# A Nanobody Against an HTH cro/C1-Type Protein, One Mutation at a Time

The target is an HTH cro/C1-type domain-containing protein from bacteria.

Target sequence: MYFRRISDLRVDHDLTQRKVADYLNMNLEVYRRYEKGLREIPVWALVKLAELYHTSTDYLLGRTDNPSPPRA

Starting nanobody: QVQLVESGGGSVQAGGSLRLSCAASGSSFPPRQMGWYRQAPGKQRELVAAIYSSGTTRYADFVKGRFTISRDNAKNTVYLQMNSLKPEDTAVYYCKAKGYEDEDGDYIYHYWGQGTQVTVSS

Backbone model:
């Protein structure tokens, strides 16, 4: 399943795929498969991406158009 | 080498309309995002509108429905339709293309146009 906001937010923040893979402590090629939707991203990685981009997992998954992070 | 050429700028009275165009050349694949930024004298460059390759659009709050961004993927061209123009919209408008990436994921590139002047008189 493809979640376009994962790629869109990376581009918005001017980050290379390698830099995001490094942030996740993940092999670059594994990350690229997640980003392309060829492999479903694990929840722990999605949470870290939400933290990296100061947003919510719901926003990344397209469940909301509100980019703001959740309240505690 | 990607080059961006803006056109459609000019002078208009308040309440008028202009349509900006930006054509990208020099790459065999489209960028992931194209957009318009503006810079008034003494101010920092600010986002006006962006459109992703998916067709998703994003607008700055000050646009308030007055501007519409669109994209022609076949021509690698982005447009900004600006309606109900106000004197505070006076600025140089820059096209930006971003998200050009190498296949190895080591580099991400972006390019700016040279800008087109928009002047809105009261």
């Amino acid at each position: 399943m493809y979640f376009r906001r994962i790629s869109d937010l990376r581009v918005d923040h001017d980050l290379t795929q390698r830099k995001v893979a490094d942030y996740l402590n993940m092999n670059l090629e594994v990350y690229r498969r997640y980003e392309k939707g060829l492999r479903e991203i694990p929840v722990w990685a999605l949470v870290k991406l939400a933290e990296l981009y100061h947003t919510s997992t719901d926003y990344l998954l397209g469940r909301t158009d509100n980019p703001s992070p959740p309240r505690a | 080498q990607v080059q961006l050429v803006e056109s459609g700028g000019g002078s208009v009275q308040a309440g008028g309309s202009l349509r900006l165009s930006c054509a990208a050349s020099g790459s065999s694949f489209p960028p992931r995002q194209m957009g318009w930024y503006r810079q008034a004298p003494g101010k920092q460059r600010e986002l006006v509108a962006a459109i992703y390759s998916s067709g998703t659009t994003r607008y700055a709050d000050f646009v308030k429905g007055r501007f519409t961004i669109s994209r022609d993927n076949a021509k690698n061209t982005v447009y900004l339709q600006m309606n109900s123009l106000k004197p505070e919209d006076t600025a140089v408008y820059y096209c930006k293309a971003k998200g050009y990436e190498d296949e190895d994921g080591d580099y991400i590139y972006h390019y700016w146009g040279q800008g087109t002047q928009v002047t809105v008189s009261s």

Every structure and every change in binding described here is computed by a model; none of it has been measured.

## R58H/E101Y

Our first candidate changes two binder residues: R58 in CDR2 becomes histidine, and E101 in CDR3 becomes tyrosine. It ranks worse than the starting design, so the start remains the running best, meaning the design each new candidate is built on and compared with.

Before the change, binder R58 forms a salt bridge with target D12, and binder E101 forms one with target R10. The model finds no dependable placement for the new side chains. A likely reason is lost charge pairing: histidine is mostly neutral at ordinary pH, and tyrosine carries no charge. The pair was tested together, so we can't divide the blame.

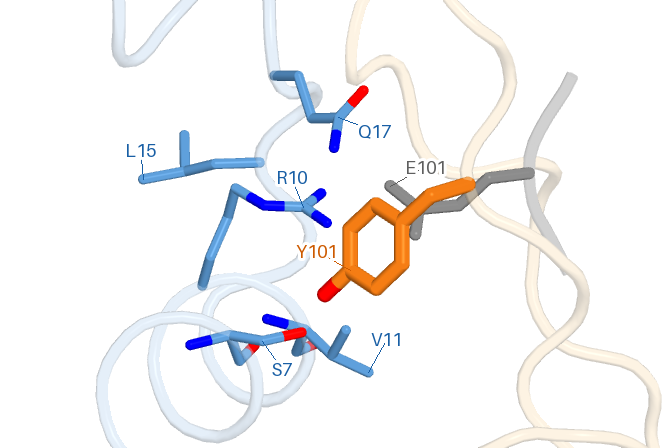
E101Y laid onto the earlier design's pose, near target residues S7, R10, V11, L15 and Q17, with the old side chain gray, the new one orange and the target's residues blue. Dashes in these pictures mark polar contacts in a single prediction; only those that persist from model to model count as bonds in the text.

## K98I

Now a single mutation in CDR3, lysine to isoleucine at position 98. Predicted binding is weaker, and the running best stays put.

K98 has a lot to lose. Its side chain hydrogen-bonds to the backbone of target V11 and D12, rests against both residues, and forms a salt bridge with target D14. Isoleucine gets no reliable pose. It can offer greasy contact but neither charge nor a hydrogen bond, which probably explains the drop beside so acidic a patch.

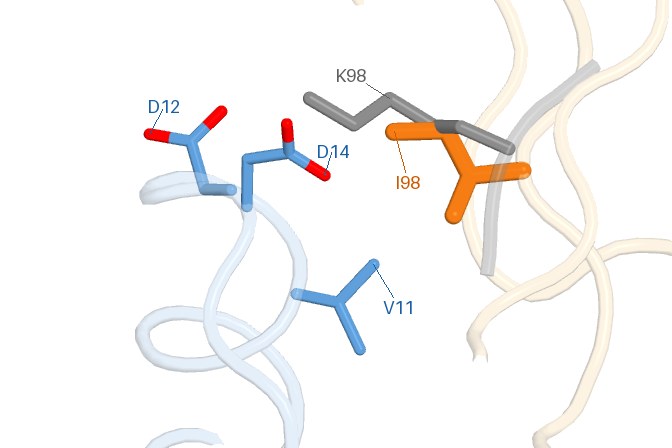
K98I, shown with target residues V11, D12 and D14.

## Q33Y/T56S

Next, Q33 in CDR1 becomes tyrosine and T56 in CDR2 becomes serine. This candidate ranks better, and both mutations are carried forward.

The contacts are mixed. Q33 gives up a hydrogen bond to target D12, and Y33 merely grazes V11. At position 56, a hydrogen bond to target R4 is exchanged for one to D8. Nearby, binder Y52 now reaches V11, and S54 touches Y2 and R4. On the other side of the ledger, R32 loses its hydrogen bond to S7, K98 its bond to the backbone of D12, and E101 its salt bridge with R10. The closer fit of CDR2 may be what helps, but the mutations came together and neither can claim the credit.

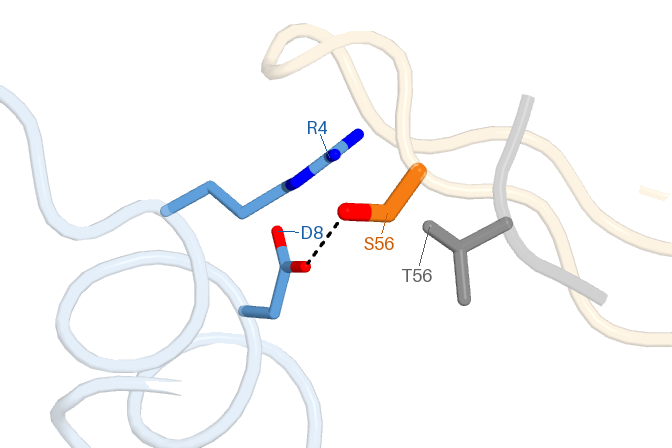
T56S, shown with target residues R4 and D8.

## S54E/H110R

Here S54 in CDR2 becomes glutamate, and H110, late in CDR3, becomes arginine. The candidate ranks far worse and is dropped.

In the running best, S54 sits against target Y2 and R4 and hydrogen-bonds to D8, while H110 hydrogen-bonds to D14. Neither replacement is placed with confidence. Glutamate near D8 brings two negative charges together, a plausible source of trouble. Arginine near D14 looks agreeable on charge alone, so the contacts don't tell us what, if anything, H110R contributes.

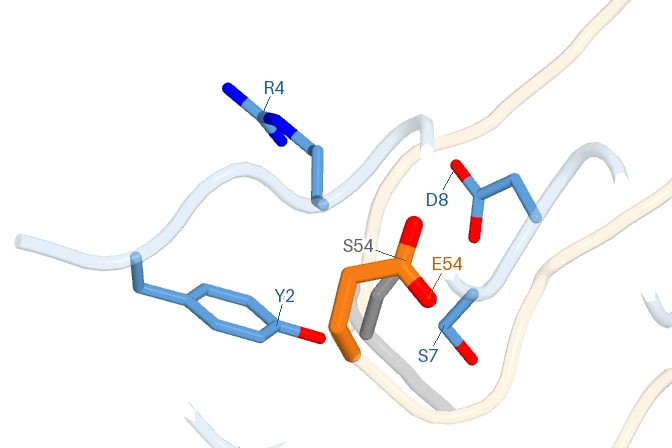
S54E laid onto the earlier design's pose, near target residues Y2, R4, S7 and D8.

## D102G/Y107E

Two more CDR3 positions change: D102 to glycine and Y107 to glutamate. The modelled interface improves, and both mutations join the running best.

The contacts don't readily say why. Position 102 has no lasting contact with the target before or after, and position 107 only brushes T16 either way. Elsewhere, the backbone of binder D106 picks up a hydrogen bond to target K19. Yet Y52 loses its contact with V11, and Y100 loses hydrogen bonds to R10 and to the backbone of L15. We keep the result and leave its cause open.

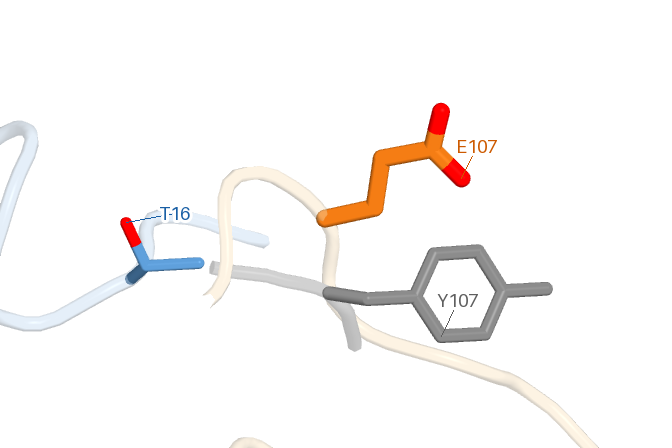
Y107E, shown with target residue T16.

## K98N

Back to position 98, this time with asparagine. The mutation is predicted to be very harmful, and lysine stays.

In the current design, K98 still hydrogen-bonds to the backbone of V11, lies against that residue, and pairs with D14. Asparagine has no confident placement. Unlike isoleucine it is polar, but it too lacks a positive charge. Both failures therefore fit the same inference: this spot needs lysine's charge opposite D14.

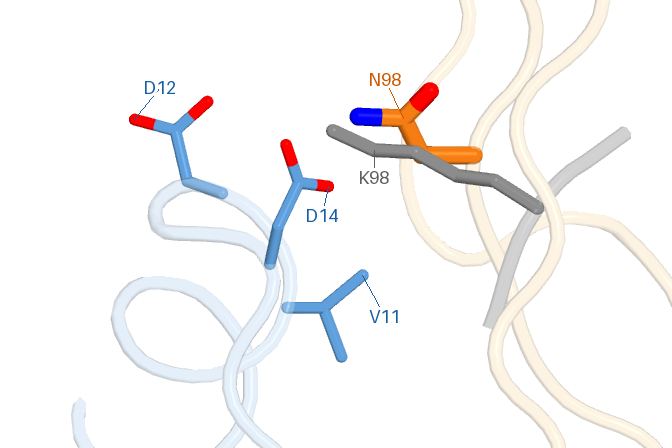
K98N, shown with target residues V11, D12 and D14.

## I108P

In CDR3, I108 becomes proline. Predicted binding is far weaker, so isoleucine is retained.

I108 nestles against target D14, L15 and T16, giving the loop a greasy foothold. The model can't settle proline there. Proline is smaller than isoleucine and makes the backbone more rigid, and either property could disturb this contact.

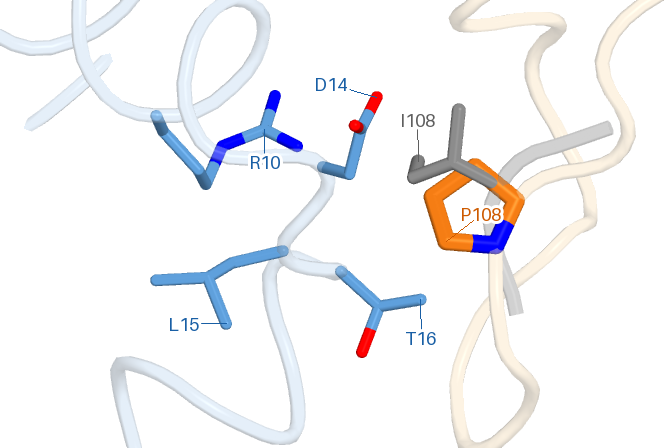
I108P, shown with target residues R10, D14, L15 and T16.

## Y52F/S56F

Two CDR2 residues, Y52 and S56, both become phenylalanine. The candidate ranks far worse and goes no further.

Y52 rests on target D8 and D12 and hydrogen-bonds to D12; S56 hydrogen-bonds to D8. Neither phenylalanine is confidently posed. Each swap removes a hydroxyl group facing an acidic residue, so lost polarity is the likely problem, though we can't say which position matters more.

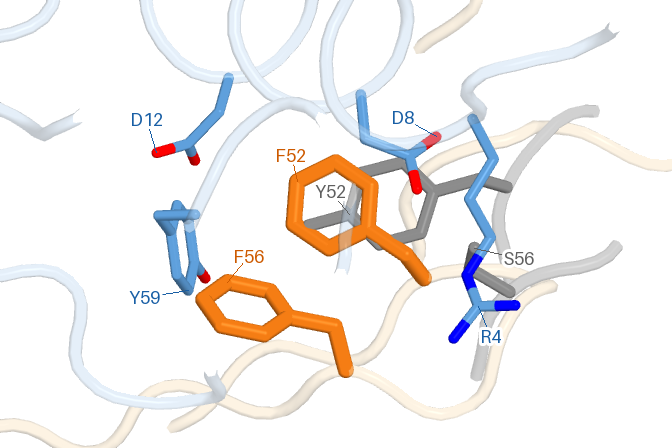
Y52F and S56F, shown with target residues R4, D8, D12 and Y59.

## Y52H/S56W

The same positions again, now with histidine at 52 and tryptophan at 56. Once more the modelled interface deteriorates badly, and the running best holds.

The contacts at stake are the same: Y52 with D8 and D12, and S56 with D8. Again no trustworthy pose emerges. Tryptophan is far bulkier than serine, and crowding is a reasonable suspicion, but with both residues altered it remains only that.

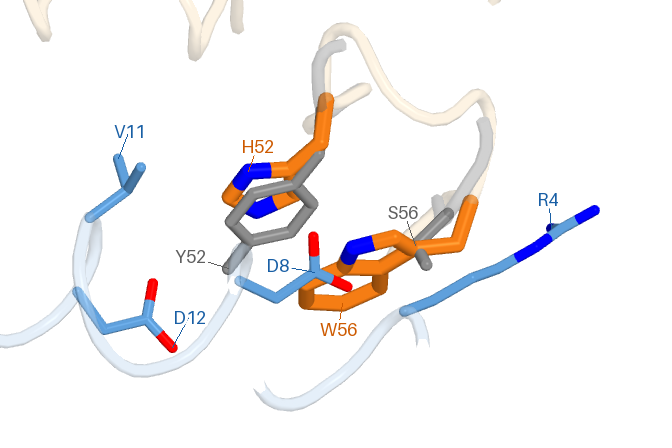
Y52H and S56W laid onto the earlier design's pose, near target residues R4, D8, V11 and D12.

## G105E

A lone CDR3 mutation puts glutamate where glycine was. It is predicted to be helpful, and E105 enters the running best.

The backbone of G105 had a hydrogen bond to target T16. That goes, and E105 makes only light contact with T16, Q17 and R32. Meanwhile Y100 recovers its hydrogen bonds to R10 and to the backbone of L15, and leans on L15 as well. S54 loses touch with Y2, and D106's backbone bond to K19 disappears. A negative charge near target R32 may help, but the recovery of Y100 could matter just as much.

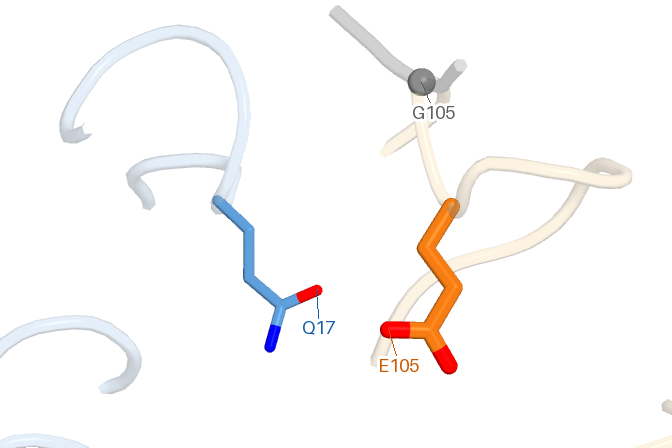
G105E, with the old binder laid onto the new pose, near target residue Q17.

## G55D

In CDR2, G55 becomes aspartate. The candidate ranks about level with the running best, which therefore stays unchanged.

G55 hardly meets target R4, and D55 has no stable contact at all. The whole pose shifts, however. Binder F29 now touches Y2, the backbone of P30 hydrogen-bonds to R4, and R32 moves from V11 and R10 to R4. Y52 loses its contact with D8. These gains and losses may roughly cancel.

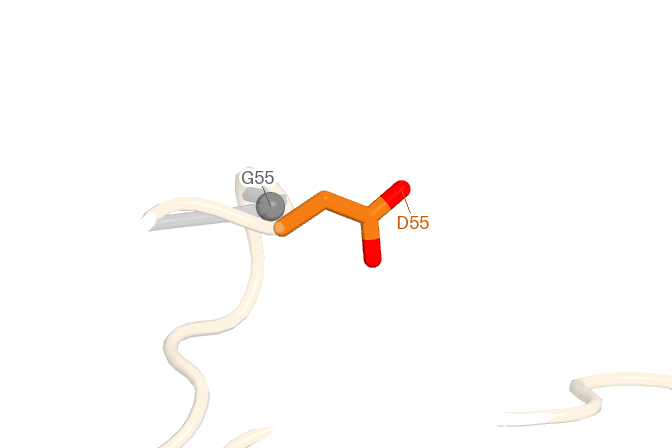
G55D, with the old binder laid onto the new pose and no target residue close enough to be drawn.

## Y33K/Y52N

Y33 in CDR1 becomes lysine, and Y52 in CDR2 becomes asparagine. Predicted binding is much weaker, and both tyrosines stay.

This one is instructive, because new salt bridges appear: K33 with target D12, binder R32 with D8, and E105 with R10. Y100 also meets V11. But N52 only skims D8, without Y52's contact with D12 or its hydrogen bond there. S56 loses its bond to D8, and H110 its bond to D14. The new charge pairs apparently don't repay the loss of tyrosine's broad aromatic surface and the polar contacts around it.

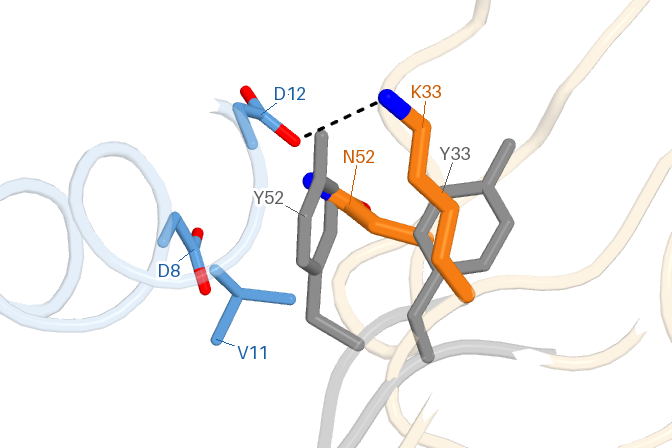
Y33K and Y52N, shown with target residues D8, V11 and D12.

## D106E/I108L

Two conservative CDR3 changes follow: D106 to glutamate and I108 to leucine. The pair looks harmless, with no clear gain, so the running best is kept.

E106 preserves the salt bridge with target R18. L108 still meets D14 but no longer L15 or T16. Both swaps keep the chemical character of the original, charge in one case and greasiness in the other, which fits the flat result.

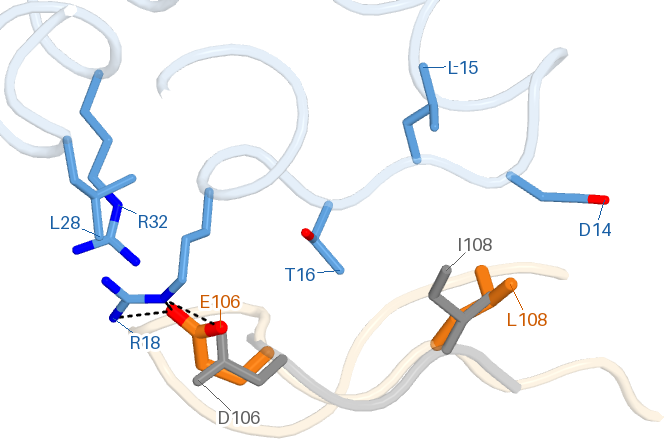
D106E and I108L, shown with target residues D14, L15, T16, R18, L28 and R32.

## R32K

In CDR1, binder R32 becomes lysine. The candidate ranks better, and K32 is carried forward.

R32 lay against target V11 but also sat near R10, positive beside positive. K32 keeps the V11 contact without that clash of charges, and the relief is a plausible reason for the gain. In CDR3, D104 now touches L28, and D106 rests against R18.

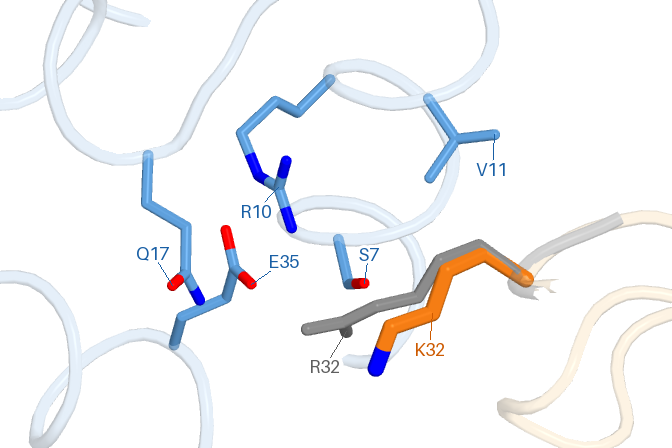
R32K, shown with target residues S7, R10, V11, Q17 and E35.

## D104Y

Aspartate 104, in CDR3, becomes tyrosine. The modelled interface deteriorates sharply, and D104 stays.

D104 forms salt bridges with target R18 and R32, touches L28, and uses its backbone to hydrogen-bond to R32. Y104 merely stacks against R32. E105 gains a salt bridge with R10 but also comes close to target E35, while K32 ends up near R10. Losing a negative charge between two arginines is the simplest explanation.

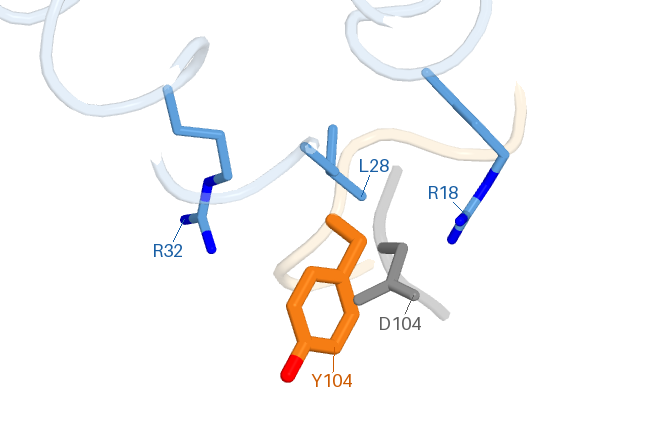
D104Y, shown with target residues R18, L28 and R32.

## E105D

Glutamate 105 is shortened to aspartate. Predicted binding is weaker, and E105 remains.

Curiously, D105 gains a salt bridge with target R10, where E105 had only light contacts with T16, Q17 and R32. D106 loses its contact with R18. The charge is unchanged, so the shorter side chain may be at fault, but the contacts don't settle it.

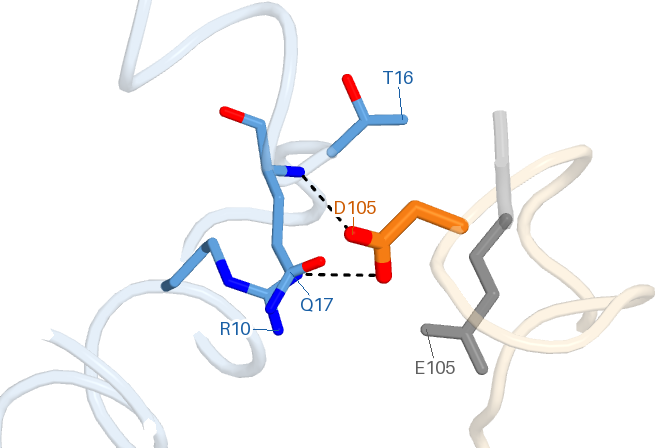
E105D, shown with target residues R10, T16 and Q17.

## H110F

H110, in CDR3, becomes phenylalanine. The candidate ranks far worse and is set aside.

H110 hydrogen-bonds to target D14. F110 still lies against D14, but without that bond. A greasy ring is a poor partner for a charged aspartate, which probably accounts for the result.

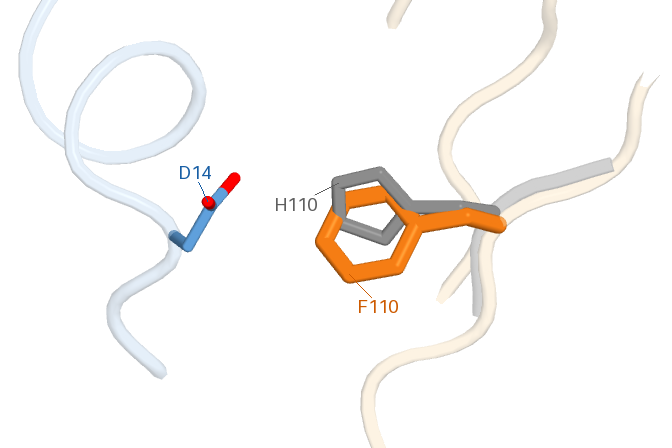
H110F, shown with target residue D14.

## I108F

Position 108 returns, with phenylalanine replacing isoleucine. It is predicted to be severely harmful, and I108 keeps its place.

F108 holds on to D14 but loses L15 and T16. E105 gains a salt bridge with R10, while D104 leaves L28 and D106 leaves R18. Leucine lost the same L15 and T16 contacts at little cost, so those losses alone can't be the answer. The larger, flat ring may simply fit badly.

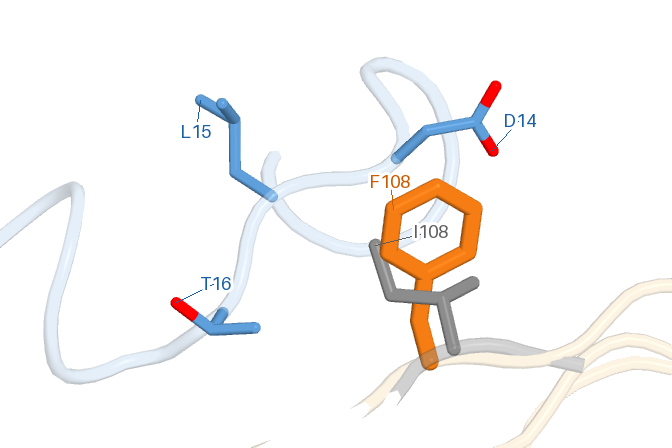
I108F, shown with target residues D14, L15 and T16.

## The best design

The overall best is the candidate that introduced R32K. Relative to the start it carries R32K/Q33Y/T56S/D102G/G105E/Y107E, and it ranks far better.

Final nanobody: QVQLVESGGGSVQAGGSLRLSCAASGSSFPPKYMGWYRQAPGKQRELVAAIYSSGSTRYADFVKGRFTISRDNAKNTVYLQMNSLKPEDTAVYYCKAKGYEGEDEDEIYHYWGQGTQVTVSS

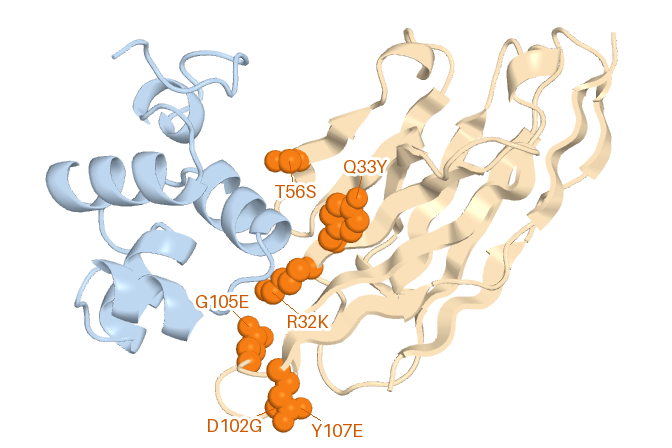
The whole final complex, with the target pale blue, the binder pale orange, and the side chains that differ from the start as orange spheres.

## What this target wants from a binder

The predictions favor a binder that matches the target's charges. Around target D14, they favor lysine at 98, where both isoleucine and asparagine lose ground, and histidine at 110, where phenylalanine fails. Facing target R18 and R32, they favor aspartate at 104. An acid at 106 also pairs with R18, and glutamate seems tolerable there, though it was tried only alongside I108L.

Position 108 wants a medium-sized greasy side chain: isoleucine, or perhaps leucine, but not proline or phenylalanine. In CDR2, tyrosine at 52 and small, polar serines at 54 and 56 serve the patch around D8 and D12. Replacements there ranked far worse, but always in pairs, so the importance of each position is less certain.

Lysine beats arginine at 32, near target R10, and glutamate beats both glycine and aspartate at 105. The gains with Q33Y/T56S and D102G/Y107E belong to the pairs.

What should be avoided is uncharged side chains where a salt bridge is at work, extra negative charge near D8, and bulk where the fit is close. A new salt bridge is no guarantee either: several candidates gained one and still ranked worse.